Our target is bL9, a protein of the large subunit of the bacterial ribosome. The site runs along a helical stretch, with strands and loops at one end and further loops at the other.

Here is the target: MKLILREDVEKLGDSGDIVEVRAGYGRNYLIPQGKAMMATDGALKQLDRIKEQAERRAELTIEAAQEMAERLETTSVTIPVSVGEDERIHGSVTNQDVAEALEQRDVTIDKRKISLDQDIKTLGEYTATVNLIGEIKPQIKVWVVKE

And here is our starting design, a helical minibinder of 94 residues: GYSDDEIFEIVDAMGAEFMFQYADEFLEEVEKSEKSVDNFIDDFVDEKQDKIVSQFDVEFTDEERKTMNEMLWILAFYDLEALYKLNQRIKNNQ

Computed backbone of the complex, before any changes:
């Protein structure tokens, strides 16, 4: 019987491998213990397509995030705040404020993915990091200006 | 009934949706796990597979559903493995 391994099995193969085993070994050991699953003829015929699609889809996912990162690194947002006489901010600047400013520029990012890189206490130029996916973490410019 | 090619096309759409919804969560959580990458991928796909299938309005026979589930598991496994490898390549180049 042909099986797809779900974990590394010593002397048989690695997780994801297709192996041929005696029916008793498959039905009475590998499958019941969750170490393998049945490989139908339909799935086996498509295996090369599946592997090619997987590599292509992973590349597309990363490329899309990299393109957004490039856009974000050339993007700046403006956050108007109230200030005192010494330009000290009344209140705080938060990741929610950055997310709302990005939304006004037609960029929708969950505020939980945004981190301010500095402690913002006065007017000026700052940066925020956007955690898009994995290791793709572009910085955007944040202008804190007087209302 | 659906041919195997038609089932694959539906599964390919499911795989694209799986990556769209779960790729970021996967990359965050795999770094926190003490499991091997392959064991983590296996558990992650098992956890999310039915959620993705439920988002598609397709009537399969029992035999077609078995084929669909096998194709989707294989596709999601290789998708996440390829994504992990690409992300590690980015990390190592920084």
């Amino acid at each position: 019987m042909k099986l797809i391994l779900r974990e590394d099995v010593e002397k048989l193969g690695d997780s994801g491998d297709i192996v041929e085993v005696r029916a008793g070994y498959g039905r009475n050991y590998l499958i019941p213990q969750g170490k393998a699953m049945m490989a139908t003829d339909g799935a086996l015929k498509q295996l090369d397509r599946i592997k090619e699609q997987a590599e292509r889809r992973a590349e597309l996912t990363i490329e899309a995030a990299q393109e957004m990162a490039e856009r974000l690194e050339t993007t700046s947002v403006t956050i108007p705040v109230s200030v005192g006489e010494d330009e000290r901010i009344h209140g705080s600047v938060t990741n929610q404020d950055v997310a709302e400013a990005l939304e006004q520029r037609d960029v929708t990012i969950d505020k939980r993915k945004i981190s301010l890189d500095q402690d913002i206490k006065t007017l000026g130029e700052y940066t925020a990091t956007v955690n898009l996916i994995g290791e793709i973490k572009p910085q955007i410019k944040v202008w804190v200006v007087k209302e | 009934g659906y041919s195997d090619d038609e089932i694959f096309e539906i599964v390919d759409a499911m795989g694209a949706e799986f990556m769209f919804q779960y790729a970021d969560e996967f990359l965050e959580e795999v770094e926190k796990s003490e499991k091997s990458v392959d064991n983590f991928i296996d558990d992650f796909v098992d956890e999310k597979q039915d959620k993705i299938v439920s988002q598609f309005d397709v009537e399969f026979t029992d035999e077609e559903r078995k084929t669909m589930n096998e194709m989707l598991w294989i596709l999601a496994f290789y998708d996440l493995e390829a994504l992990y490898k690409l992300n590690q390549r980015i990390k190592n180049n920084q």

Every structure and binding outcome we discuss is computed, not measured. Each mutant is made from, and compared with, the best design so far, which we call the reference.

## Mutant 1

The binder with W73Q and L86M is predicted to roughly match the reference. Both edits sit in its third helix. Glutamine gives up tryptophan's packing against target R6 and M37, while methionine covers target A58, E59 and I62 just as leucine does. We keep the starting design.

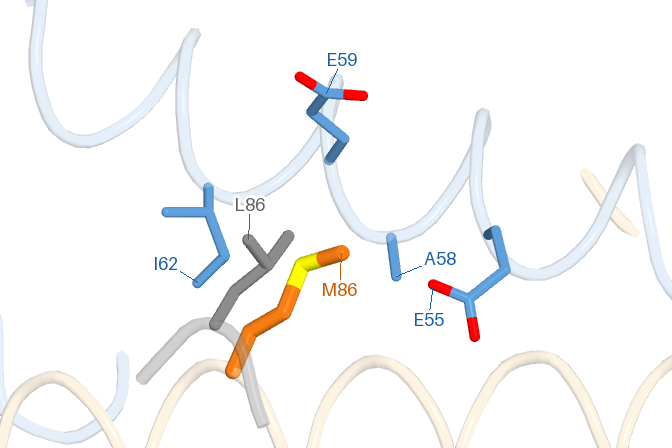
L86M beside target A58, E59 and I62, with the old side chain gray, the new one orange and target residues blue. Each close-up shows one of several predicted models, with close polar atoms joined by dashes; the discussion ignores those that don't recur across predictions.

## Mutant 2

With F8V, D46E and I90W introduced, predicted affinity falls sharply. In the first helix, valine cannot reach target R49 and I50 as phenylalanine does. In the second, position 46 loses its salt bridge to target R6. In the third, tryptophan leaves target I62 for Q66 and E135. Any of these could contribute.

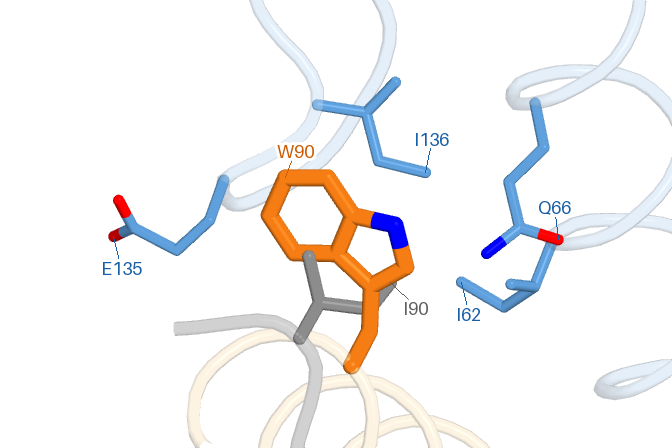
I90W among target I62, Q66, E135 and I136.

## Mutant 3

Now we modify the binder through D79E alone, and its predicted affinity rises. This third-helix residue keeps its contact with target A54 and its salt bridge to R57, and now also lies against that arginine. Binder A16 and L75 gain packing nearby, so the extra methylene probably allows a snugger fit. This becomes our reference.

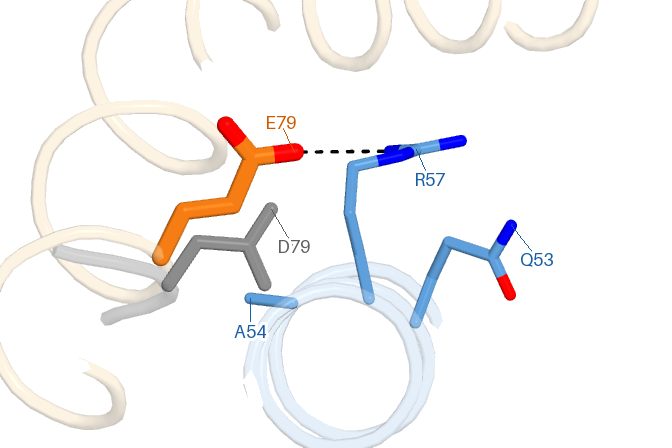
D79E with target Q53, A54 and R57.

## Mutant 4

Carrying N87D, I90E and K91Q, the binder is expected to bind worse than the reference. Near the end of its third helix, D87 retains a hydrogen bond to the backbone of target E135, but packing on I62, G134, E135 and I136 largely disappears. New acids plausibly suit neither those isoleucines nor the target's glutamate.

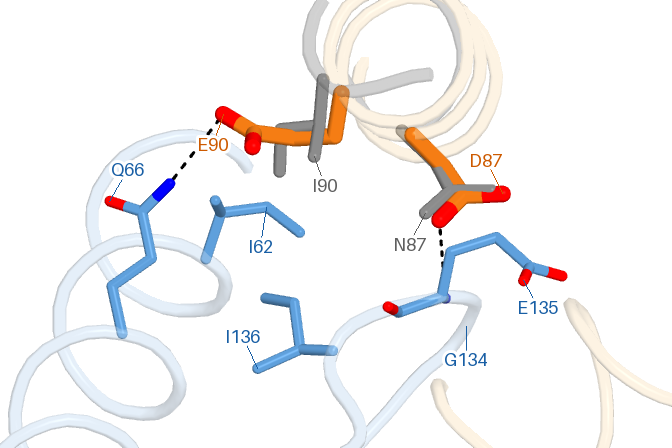
I90E and N87D near target I62, Q66, E135 and I136.

## Mutant 5

Together, N39L, L86H and I90H hurt predicted binding. Position 39 only grazes the target either way. The histidines form hydrogen bonds to target E55 and Q66, but both let go of I62, suggesting that polar contacts are a poor exchange for hydrophobic packing here.

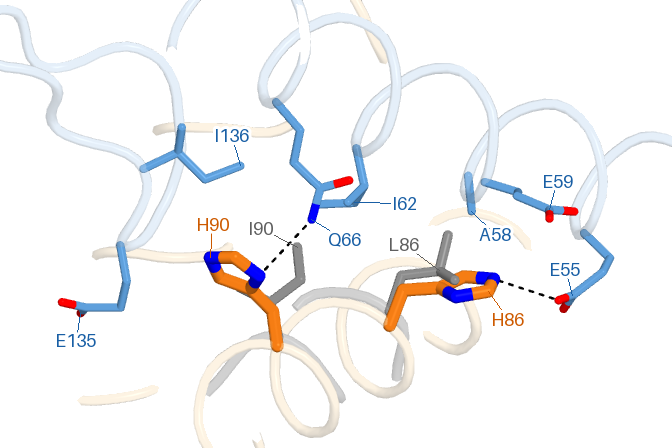
L86H and I90H alongside target E55, I62 and Q66.

## Mutant 6

The binder with D12Q and F77S is about level with the reference in the predictions. Q12 still touches target Q53, while S77 abandons target S15 and G16. Notice that binder positions 12 and 79 both lose their salt bridges to target R57. The contacts don't explain why this costs so little. The reference stands.

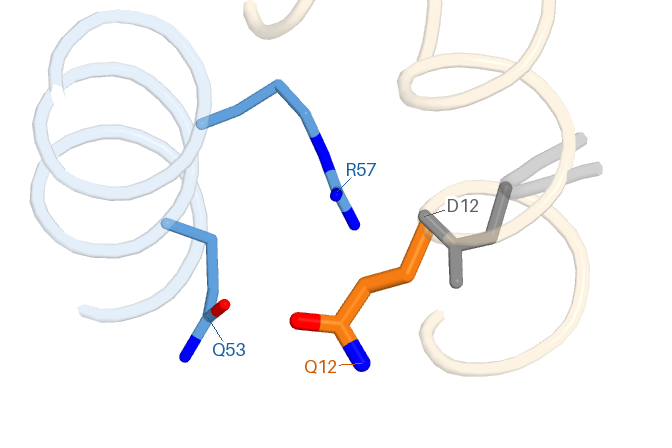
D12Q with target Q53 and R57.

## Mutant 7

With D38S and E70Q introduced, computed affinity rises. In the second helix, serine removes a negative charge near target D14 and rests against S15. In the third, E70 merely brushes target M37, whereas Q70 nestles against I4, A39 and T40 and hydrogen-bonds to the backbone of M38 and T40.

An amide can donate hydrogen bonds as well as accept them, which may suit that backbone, though we cannot separate the two edits. Both go forward.

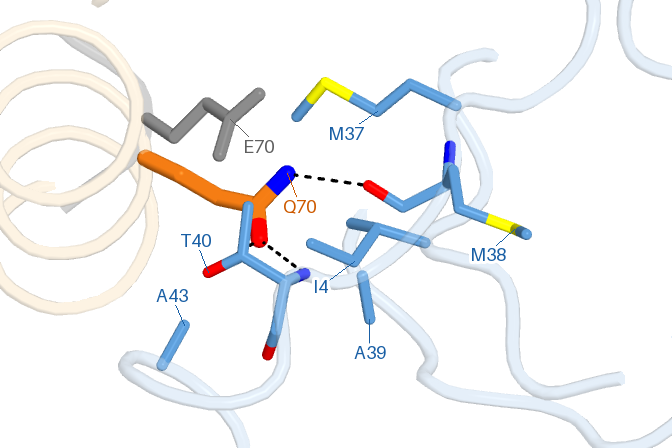
E70Q among target I4, M37, M38, A39 and T40.

## Mutant 8

Next the binder takes D46Y and E79W, and its modelled affinity falls. The aromatic rings replace acids that form salt bridges with target R6 and R57. Tryptophan does lie along target A54, R57 and A58, but binder A16 and M19 lose touch with R57, perhaps because the bulky ring crowds it.

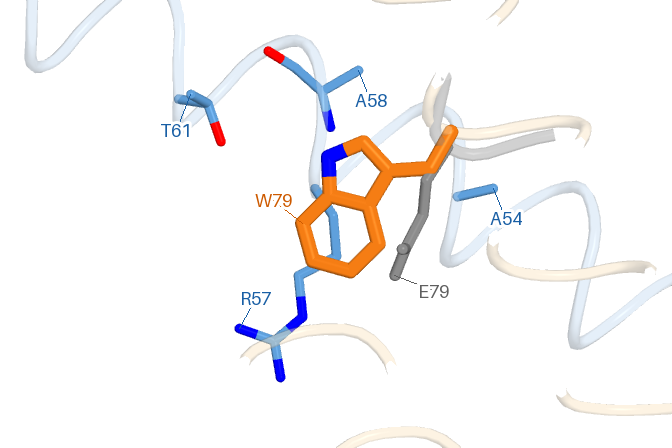
E79W beside target A54, R57 and A58.

## Mutant 9

Carrying D4E and D24E, the binder is predicted to bind much like the reference. Both first-helix positions stay acidic. E4 gains a salt bridge to target K45, while E24 keeps the one to target K113 but comes off I133. The gain and loss may offset each other, and neither edit is kept.

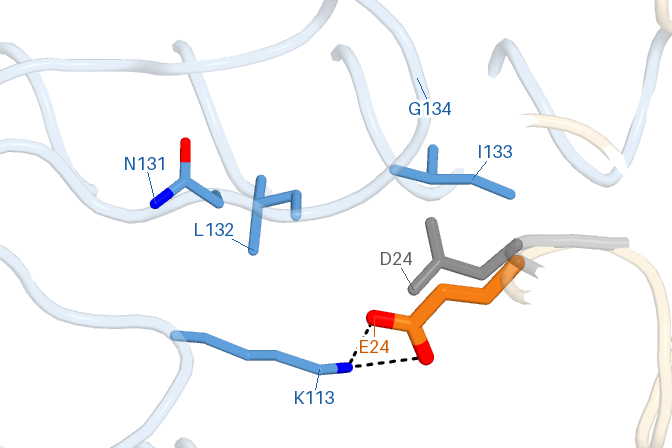
D24E near target K113 and I133.

## Mutant 10

The combination of K66E, T67D and N87Q is roughly neutral for predicted binding. Along the third helix, position 66 still touches target T40, and position 87 still holds G134 and E135. Position 67 trades contact with target G42 for a hydrogen bond to T40. Much is preserved, and we stay with the reference.

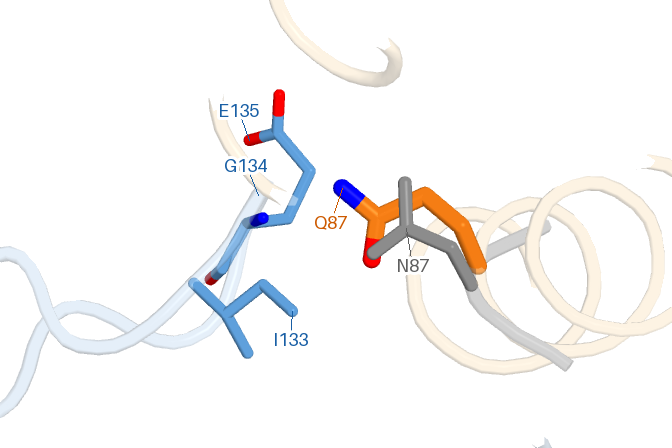
N87Q with target G134 and E135.

## Mutant 11

The binder with L27A, M71V and F77D falls far short of the reference in predicted binding. Alanine loses leucine's hold on target I133 and G134. Valine keeps target I50 but drops A43 and Q46. Aspartate hydrogen-bonds to target S15 while leaving G16. Since mutant 6 tolerates losing binder F77, the shortened side chains at 27 and 71 are plausible causes, although the new charge could also matter.

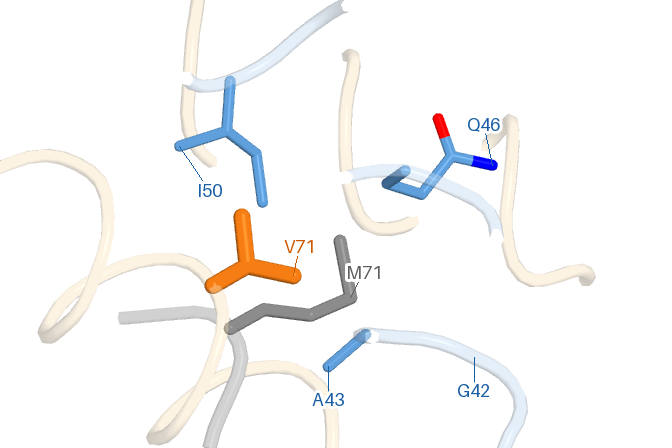
M71V among target A43, Q46 and I50.

## Mutant 12

With S38G, D42S and T67D introduced, predicted affinity climbs. In the second helix, G38 makes a backbone hydrogen bond to target S15, where serine simply rests against it. S42 exchanges a salt bridge with target R6 for a hydrogen bond to its backbone. D67 again bonds to target T40.

Smaller side chains may let the second helix settle against these loops, but no mutant isolates any of the three edits. All of them enter the reference.

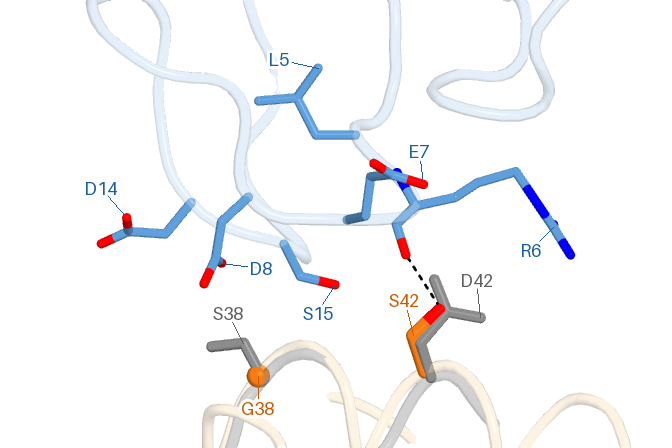
D42S and S38G near target R6, D8 and S15.

## Mutant 13

Here we modify the binder through E79K and Q94F, and its computed affinity drops steeply. Lysine still lies against target A54 and R57, but a salt bridge becomes a meeting of positive charges, which probably repel. At the binder's tip, phenylalanine also loses glutamine's hydrogen bond to the backbone of target E135.

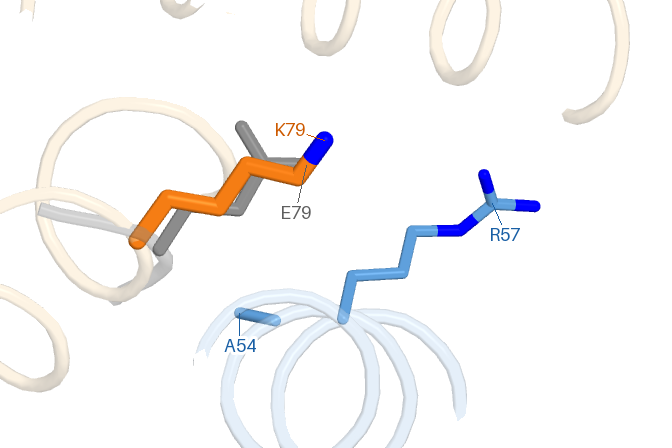
E79K beside target A54 and R57.

## Mutant 14

Carrying F8L, L27P and Q70F, the binder is expected to bind less well than the reference. L8 and P27 keep their predecessors' target partners, though proline may strain the first helix. F70 occupies much the same patch as glutamine, but its ring cannot make the hydrogen bonds to target M38 and T40, a likely cost.

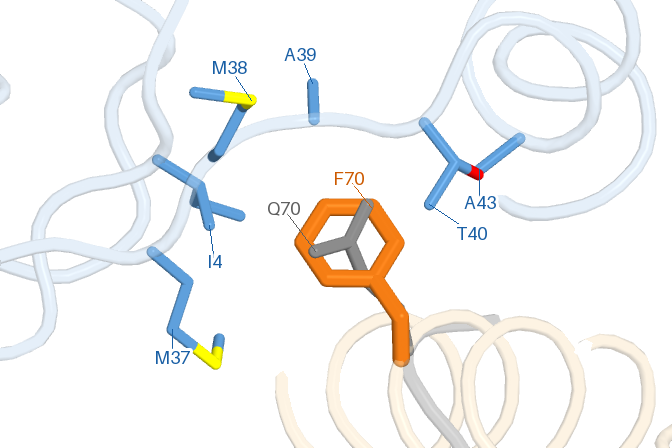
Q70F among target I4, M37, M38 and T40.

## Mutant 15

The pair D24S and L83N hurts predicted binding. Serine gives up the salt bridge to target K113 and the packing on I133. Asparagine only skims the surface where leucine sits against target T61, I62 and I133. Both edits loosen the same region, so they may share responsibility.

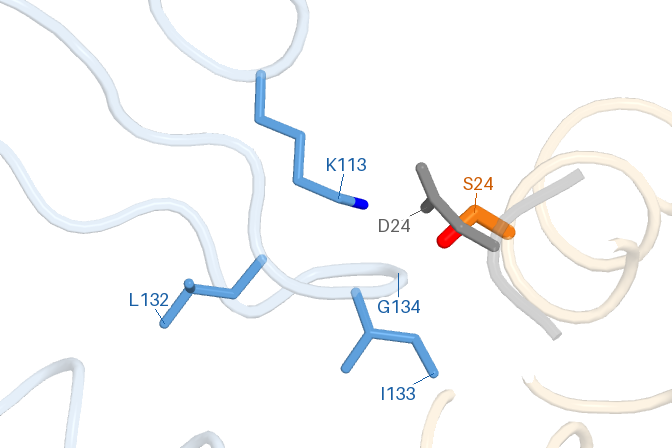
D24S with target K113, L132 and I133.

## What the target wants

Our best design is mutant 12, predicted to bind far better than the start. It carries D38G, D42S, T67D, E70Q and D79E.

Its sequence is: GYSDDEIFEIVDAMGAEFMFQYADEFLEEVEKSEKSVGNFISDFVDEKQDKIVSQFDVEFTDEERKDMNQMLWILAFYELEALYKLNQRIKNNQ

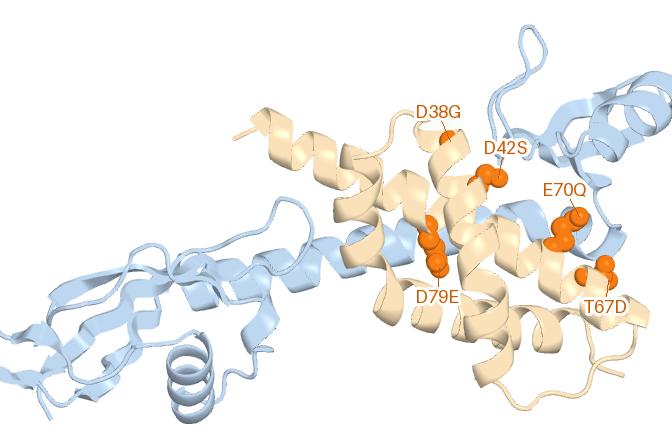
The final complex, with the target pale blue, the binder pale orange and side chains that differ from the start as orange spheres.

So what do the predictions favor? First, substantial hydrophobic side chains: binder F8 and M71 around target I50, L27 against target I133, and L83, L86 and I90 around target I62. Second, well-placed acids: glutamate at binder position 79 facing target R57, with D24 and D46 facing target K113 and R6. Third, hydrogen bonds to the target's strand-and-loop end, from glutamine at binder position 70 and small, uncharged residues at 38 and 42.

They disfavor shrinking those hydrophobic side chains or making them polar, putting a positive charge or bulky ring at 79, and losing the amide at 70. Binder positions 12, 73 and 77 look more forgiving. Only D79E is tested alone, so the rest are inferences from edits made together.